# Designing a minibinder against a Desulfurococcaceae DUF2283 protein

Target, a DUF2283 domain-containing protein (possibly one domain of it): MEKKYFIENLGNVWIEYDRQNDILYLHFTTEIGDADEEVLSEDGDVVFRLKEGRLISVMVLNFSEKIGGTII

Starting minibinder, 83 residues: LNKIRQLAILFITILIILDVSEAEGSEKSAEAILLKQPDQFKELYKILIDFYNKYYNQSPESEKQKIDESKEKMDKIYEKINQ

The two are predicted to dock like this:
């Protein structure tokens, strides 16, 4: 169903690339929980996800377009 | 996944995050958010610096420029957190 491409676990920080939806996730916790607040960048392509004031993850939408299309 | 590739992905992702929300003085800027999260930032910074120290010299020159730009921005945030 969901296809994800994982970049190696980097300690308490995880990087996950959803190739099907072109979303890069930067996680600051080993447990991916539900955010209670989301802050969007001005263009709407970067989402800061928080729970109880704590940043739990950052999403970068349209990632391949932003990075230049060749690294992943 | 190649460690050199991982270095580029990490640093360029950070550059993307910081550049997209570069409204100076805004409470919604990436810098403003990261300054409120000192523990998360410090953990990320340690990872980035460790990768940088180990793999930067092996990176393609075209990627080194973006890596350097990203690191400069991260260094500035780190200095502000440690004031």
């Amino acid at each position: 169903m969901e296809k994800k491409y994982f970049i190696e676990n980097l300690g308490n920080v995880w990087i996950e690339y959803d190739r099907q939806n072109d979303i890069l996730y930067l996680h600051f916790t080993t447990e991916i929980g539900d955010a209670d607040e989301e802050v969007l960048s001005e263009d709407g392509d970067v989402v800061f996800r928080l729970k109880e004031g704590r940043l739990i993850s950052v999403m970068v939408l349209n990632f391949s377009e932003k990075i230049g299309g060749t690294i992943i | 996944l190649n460690k050199i590739r991982q270095l580029a992905i990490l640093f360029i992702t950070i550059l993307i995050i910081l550049d997209v929300s570069e409204a100076e003085g805004s409470e919604k800027s990436a810098e403003a958010i990261l300054l409120k999260q000192p523990d998360q930032f410090k953990e990320l910074y340690k990872i980035l610096i460790d990768f940088y120290n180990k793999y930067y010299n092996q990176s393609p020159e075209s990627e080194k420029q973006k890596i350097d730009e990203s690191k400069e921005k991260m260094d500035k945030i780190y200095e502000k957190i440690n004031q």

The target's site was largely hydrophobic, with strand residues such as I15, F28, V46, F48 and V60 and helical residues F63, I67 and I71. Its charged groups included E8, R54 and K66. The starting binder laid helix 1 across both strands and helix, helix 2 against target F48, and helix 3 along target L10, V13 and F28.

All structures and effects on binding here were computed rather than measured, with outcomes reflecting how a structure prediction model judged each interface. Each variant was made from, and compared with, the best design so far, called the working design.

## 1. I9M/K28W/L44V

Binder I9 rested on target I71, K28 on target V39, and L44 on target F28. The variant was predicted to bind far more weakly and was dropped. It could not be placed reliably on the target, leaving the responsible change unidentified.

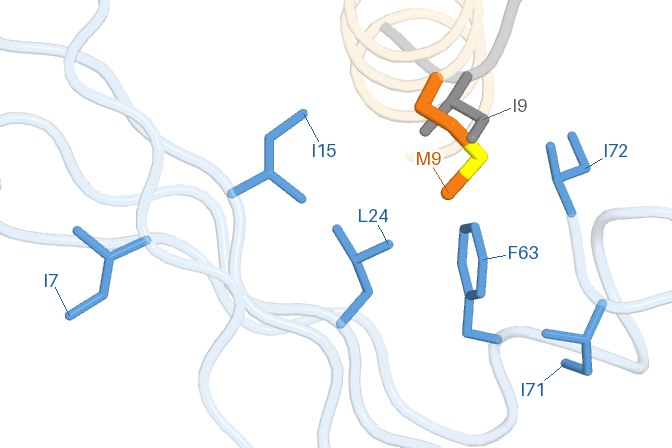
I9M, with the old side chain in gray, the new in orange, and target residues including F63 and I71 in blue. The close-ups each come from a single predicted structure, whose polar contacts are dashed; the text counts only contacts that most of the models share.

## 2. L34F/K36R

In binder helix 2, L34 grazed target L55, while K36 had no consistent partner. This pair came out ahead in the prediction and entered the working design. F34 settled against target L55, and R36 formed a salt bridge with target E37. The larger hydrophobic surface, the charge pairing or both may have helped.

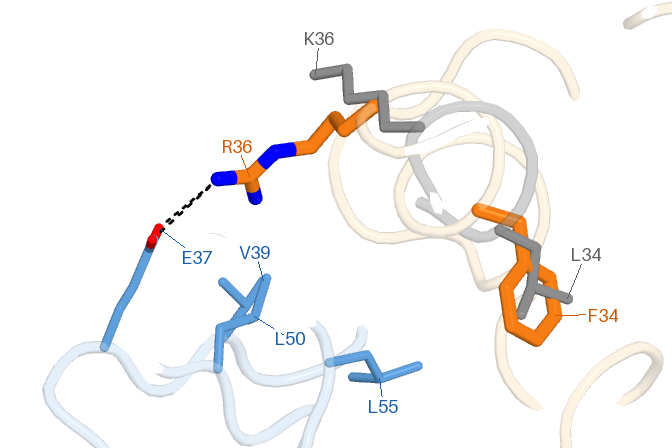
L34F/K36R beside target E37, V39, L50 and L55.

## 3. L10F/I16F

Within helix 1, binder L10 contacted target I15, and I16 met target F63, K66 and I67. The predicted loss was large, and neither change was kept. No dependable binding arrangement emerged; one or both rigid rings may have been too bulky for this face of the helix.

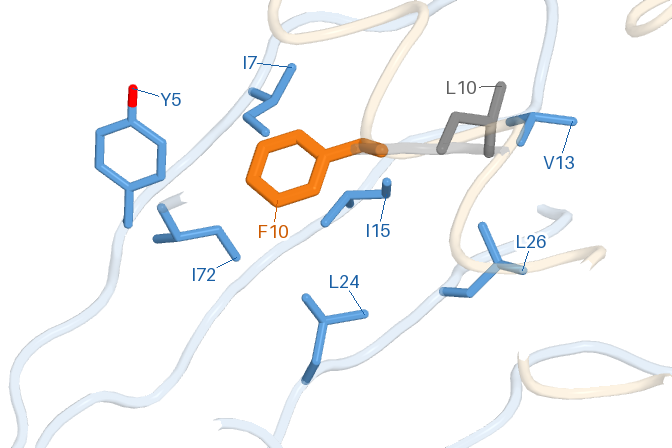
L10F, with the variant overlaid on the earlier design's pose, near target I7, I15, L24 and L26.

## 4. S26Q/I33V/E43I

Binder loop residue S26 brushed target E42, I33 lay against target V39, F48 and L55, and E43 made a salt bridge with target R54. The variant underperformed heavily in silico and was discarded. Q26 found no lasting partner, V33 no longer reached target V39, and I43 met target N12. The salt bridges from binder positions 36 and 43 both vanished, so lost packing and charge pairing were both plausible causes.

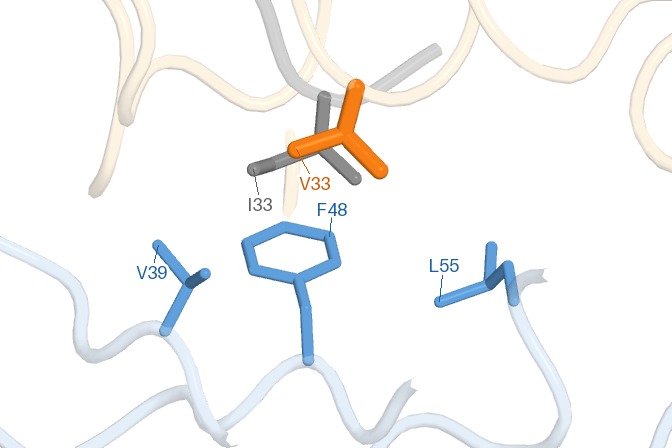
I33V beside target V39, F48 and L55.

## 5. I12Y/V20S/Q40E

On binder helix 1, I12 skimmed target I71 and V20 contacted target V46 and K66. Q40, on helix 3, met target R54 and hydrogen-bonded to the target's L55 backbone. The result was a predicted gain, and all three changes were carried forward.

Y12 covered target I67 and I71, S20 retained target V46, and E40 touched target F28 while forming a salt bridge with target R54. The broad ring and complementary charge were likely contributors, although neither was tested alone. Binder R36 lost its salt bridge despite being unchanged.

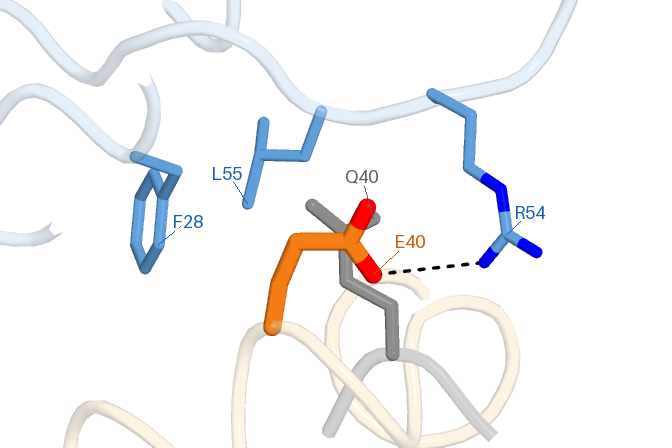
Q40E near target F28, R54 and L55.

## 6. R5A/E22D

Binder R5, in helix 1, leaned on target I71 and hydrogen-bonded to the backbone of target T70 and I71. Loop residue E22 lightly touched target L40, S41 and E42. The variant came out behind in the prediction and was set aside. Alanine gave up those hydrogen bonds, while D22 sat close to the likewise negative target E42; either could explain the loss.

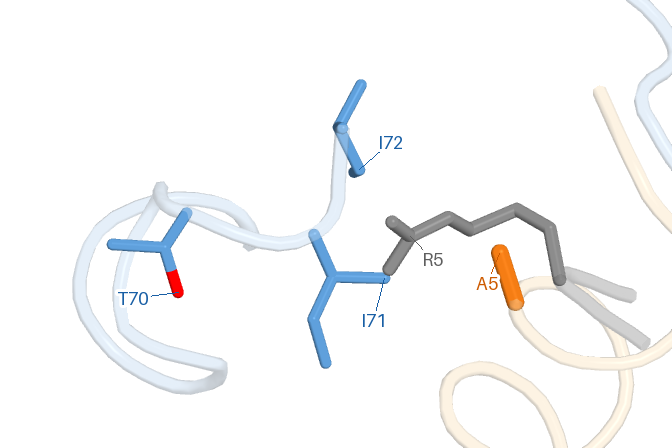
R5A beside target T70, I71 and I72.

## 7. S21N/E22H

Both binder loop residues made only glancing contact around target S41 and E42. Predicted binding was essentially unchanged, so the working design stood. N21 now rested on target S41 and H22 on target E42, showing that closer contact need not bring a predicted benefit.

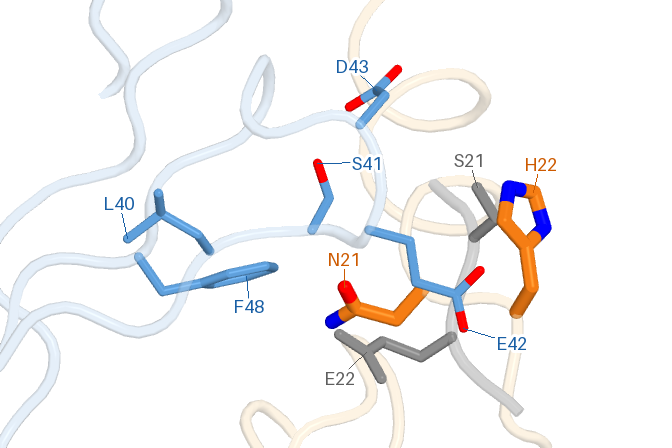
S21N/E22H near target L40, S41, E42 and D43.

## 8. L10M/T13L

Binder L10 lay against target I7 and I15, and T13, one helical turn along, against target F63. Predicted binding was much weaker, and the pair was rejected. L13 reached target L24, V60 and F63, but M10 scarcely met target I15, and binder I16 lost target I67. Extra bulk at position 13 may have unsettled its neighbors, or methionine may have fitted poorly.

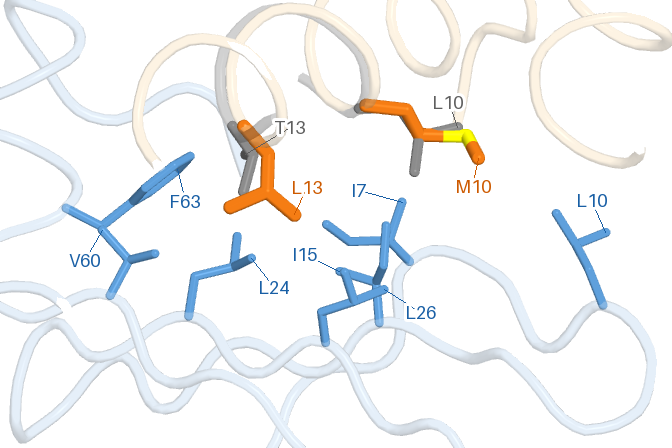
L10M/T13L among target I7, I15, L24, V60 and F63.

## 9. I16W/I47M/F51A

Binder I16 contacted target K66 and I67. In helix 3, I47 met target L10 and V13, while F51 grazed target I7 and L10. The variant fell far behind in the prediction and was dropped. Its placement was too uncertain to read contacts from, although crowding at position 16 would also fit variant 3.

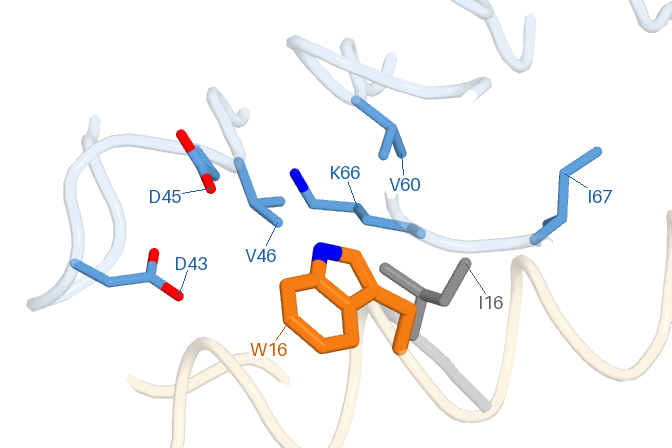
I16W near target V46, V60, K66 and I67.

## 10. Y12A/I17T

On binder helix 1, Y12 covered target I67 and I71, and I17 nestled among target V46, F48, V58 and V60. A large predicted loss left the working design in place. A12 only brushed target I67, and T17 retained just target F48. Stripping nonpolar surface from these hydrophobic patches probably loosened the helix.

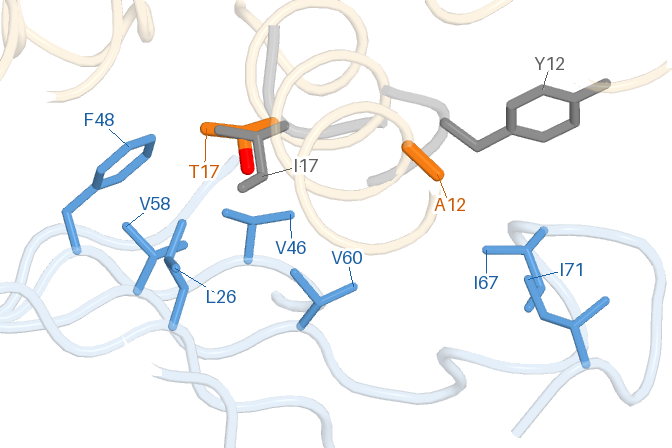
Y12A/I17T with target V46, F48, V58, V60, I67 and I71.

## 11. A30D/E63I

Binder A30, in helix 2, sat against target F48, and E63, in helix 4, reached target I71. The variant underperformed by a wide margin in silico and was not kept. D30 stayed against target F48, while I63 had no regular partner. Holding a charge against a nonpolar ring was probably costly, though the missing helix 4 contact could also have mattered.

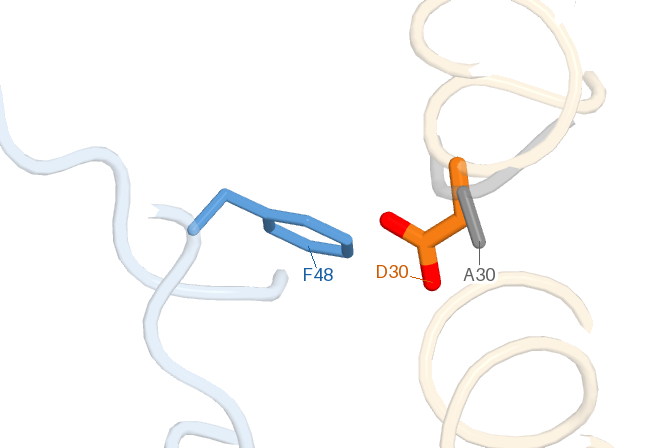
A30D beside target F48.

## 12. I17W/E43M

Binder I17 occupied the patch formed by target V46, F48, V58 and V60, while E43 touched target V13. This variant was predicted to bind far more weakly and was discarded. No trustworthy placement was found. Tryptophan may have overfilled the space that isoleucine fitted, but its effect was not isolated.

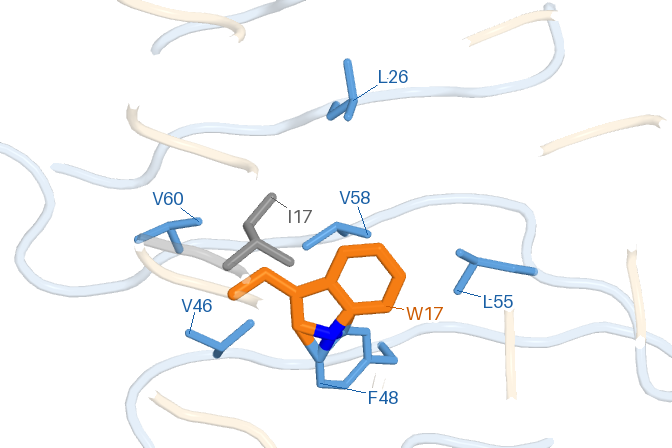
I17W among target V46, F48, V58 and V60.

## 13. Q6L/E43Q

Binder Q6, early in helix 1, contacted target I7, and E43 lay on target V13. The variant was predicted to bind more tightly and became the working design. L6 met target E8, while Q43 only skimmed target N12, V13 and F28. Binder L1, A8 and L10 gained contacts with target F6, I71 and L10, respectively, suggesting that the binder's N-terminal end had seated better.

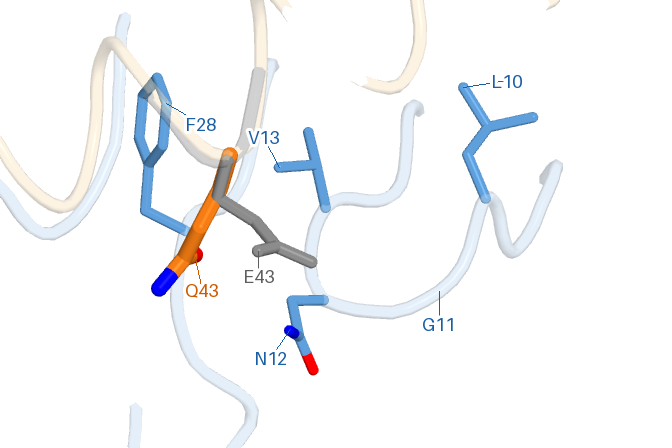
E43Q near target N12, V13 and F28.

## 14. L10V/Y12M

Binder L10 touched target L10 and I15, and Y12 spanned target I67 and I71. The pair brought a predicted loss and was set aside. V10 kept both partners, but M12 lost target I71, as did binder A8 and E63. Thinner coverage there may have mattered, although binder R5 gained packing against that residue.

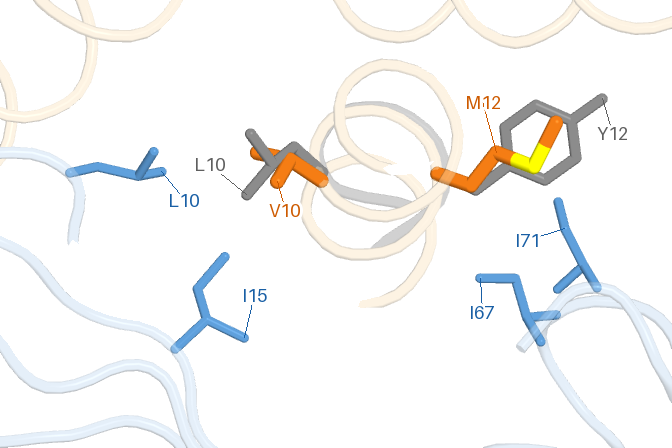
L10V/Y12M with target L10, I15, I67 and I71.

## 15. K28E/Q43T

Binder loop residue K28 rested on target V39, and Q43 brushed target N12, V13 and F28. The variant underperformed in silico and was dropped. E28 hardly reached target V39, and T43 grazed only target N12 and V13. The shorter side chains may have cost contact; binder R5 also lost its hydrogen bond to target I71.

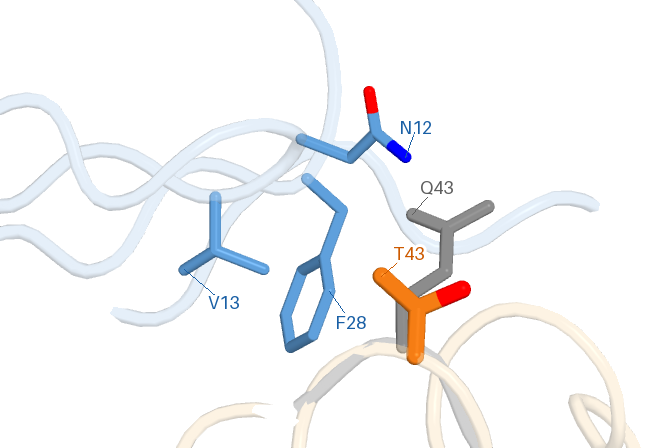
Q43T beside target N12, V13 and F28.

## 16. E40F/L44A

Binder E40 and L44, a turn apart in helix 3, both contacted target F28. The variant came out far behind in the prediction and was rejected. F40 met target V13 and F28, but A44 merely skimmed target L10, and the whole binder shifted. The new ring apparently could not replace the original pair's hold on this region.

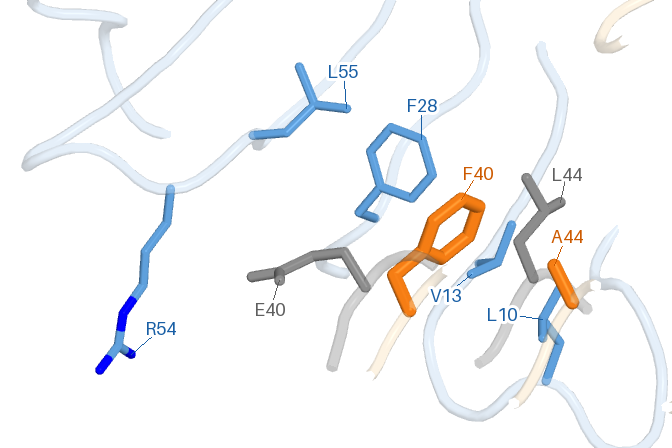
E40F/L44A near target L10, V13, F28 and R54.

## 17. Q37V/S59T

Binder loop residue Q37 lay against target R54 and L55 and hydrogen-bonded to the backbone of target G53 and L55. S59, in another loop, had no stable target contact. The variant outperformed the working design in silico and replaced it.

V37 kept the packing without the hydrogen bonds, and binder R36 regained its salt bridge with target E37. T59 remained unengaged, making valine the likelier contributor. Interface hydrogen bonds can offer little net benefit because they replace bonds to water.

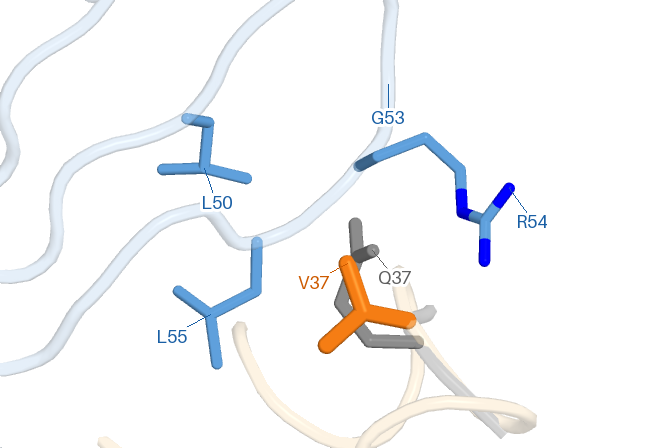
Q37V beside target L50, G53, R54 and L55.

## 18. Y12I/T13I

Binder Y12 covered target I67 and I71, while T13 met target L24 and F63. A large predicted loss followed, and neither change was kept. I13 preserved threonine's partners, but I12 only grazed tyrosine's, and binder E63 lost target I71. Losing the ring's reach was a plausible cause, as was crowding at position 13.

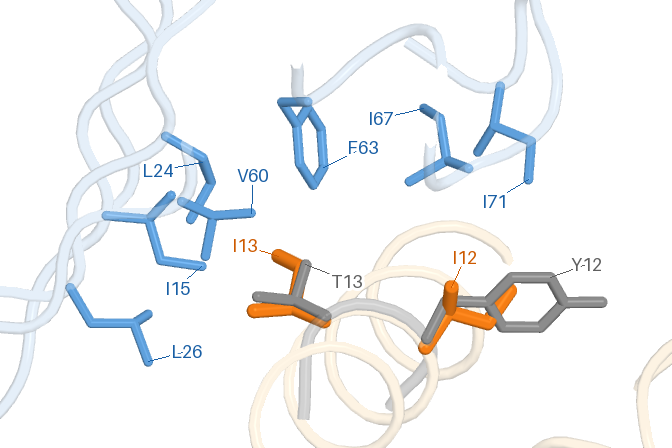
Y12I/T13I with target L24, F63, I67 and I71.

## The final design and what the target favors

Variant 17 was the overall best, carrying Q6L/I12Y/V20S/L34F/K36R/Q37V/Q40E/E43Q/S59T. It had a confidently modelled interface and was predicted to bind far more tightly than the start.

Final sequence: LNKIRLLAILFYTILIILDSSEAEGSEKSAEAIFLRVPDEFKQLYKILIDFYNKYYNQTPESEKQKIDESKEKMDKIYEKINQ

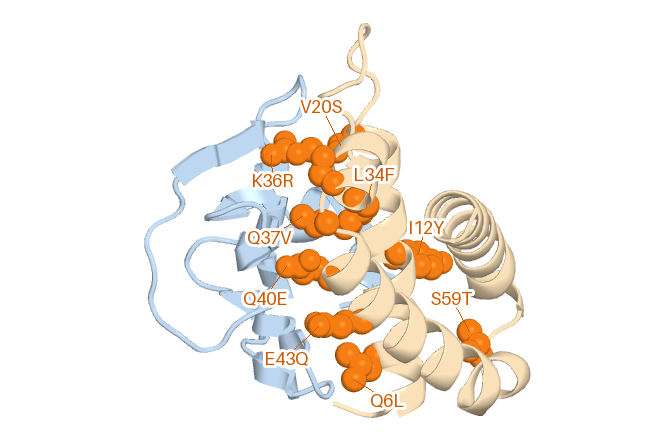
The final complex, with the target pale blue, the binder pale orange, and side chains that differ from the start as orange spheres.

The predictions favored a closely fitted, mostly hydrophobic helix 1. On the binder, that meant medium-sized aliphatic residues at 9, 10, 16 and 17, a small threonine at 13, and tyrosine at 12 across target I67 and I71. Binder A30, I33 and F34 covered target F48, V37 met target L55, and L44 and I47 extended the nonpolar surface to target F28, L10 and V13. Around this core, the favored design paired binder R5 with the target's I71 backbone, R36 with target E37, and E40 with target R54.

Because changes came in groups, individual preferences remain inferences. The predictions argued against aromatic bulk at binder positions 10, 16 and 17, larger residues at 13, removal of the ring at 12, and smaller side chains at 17, 33 and 44. They also disfavored negative charge pressed against target F48 or E42.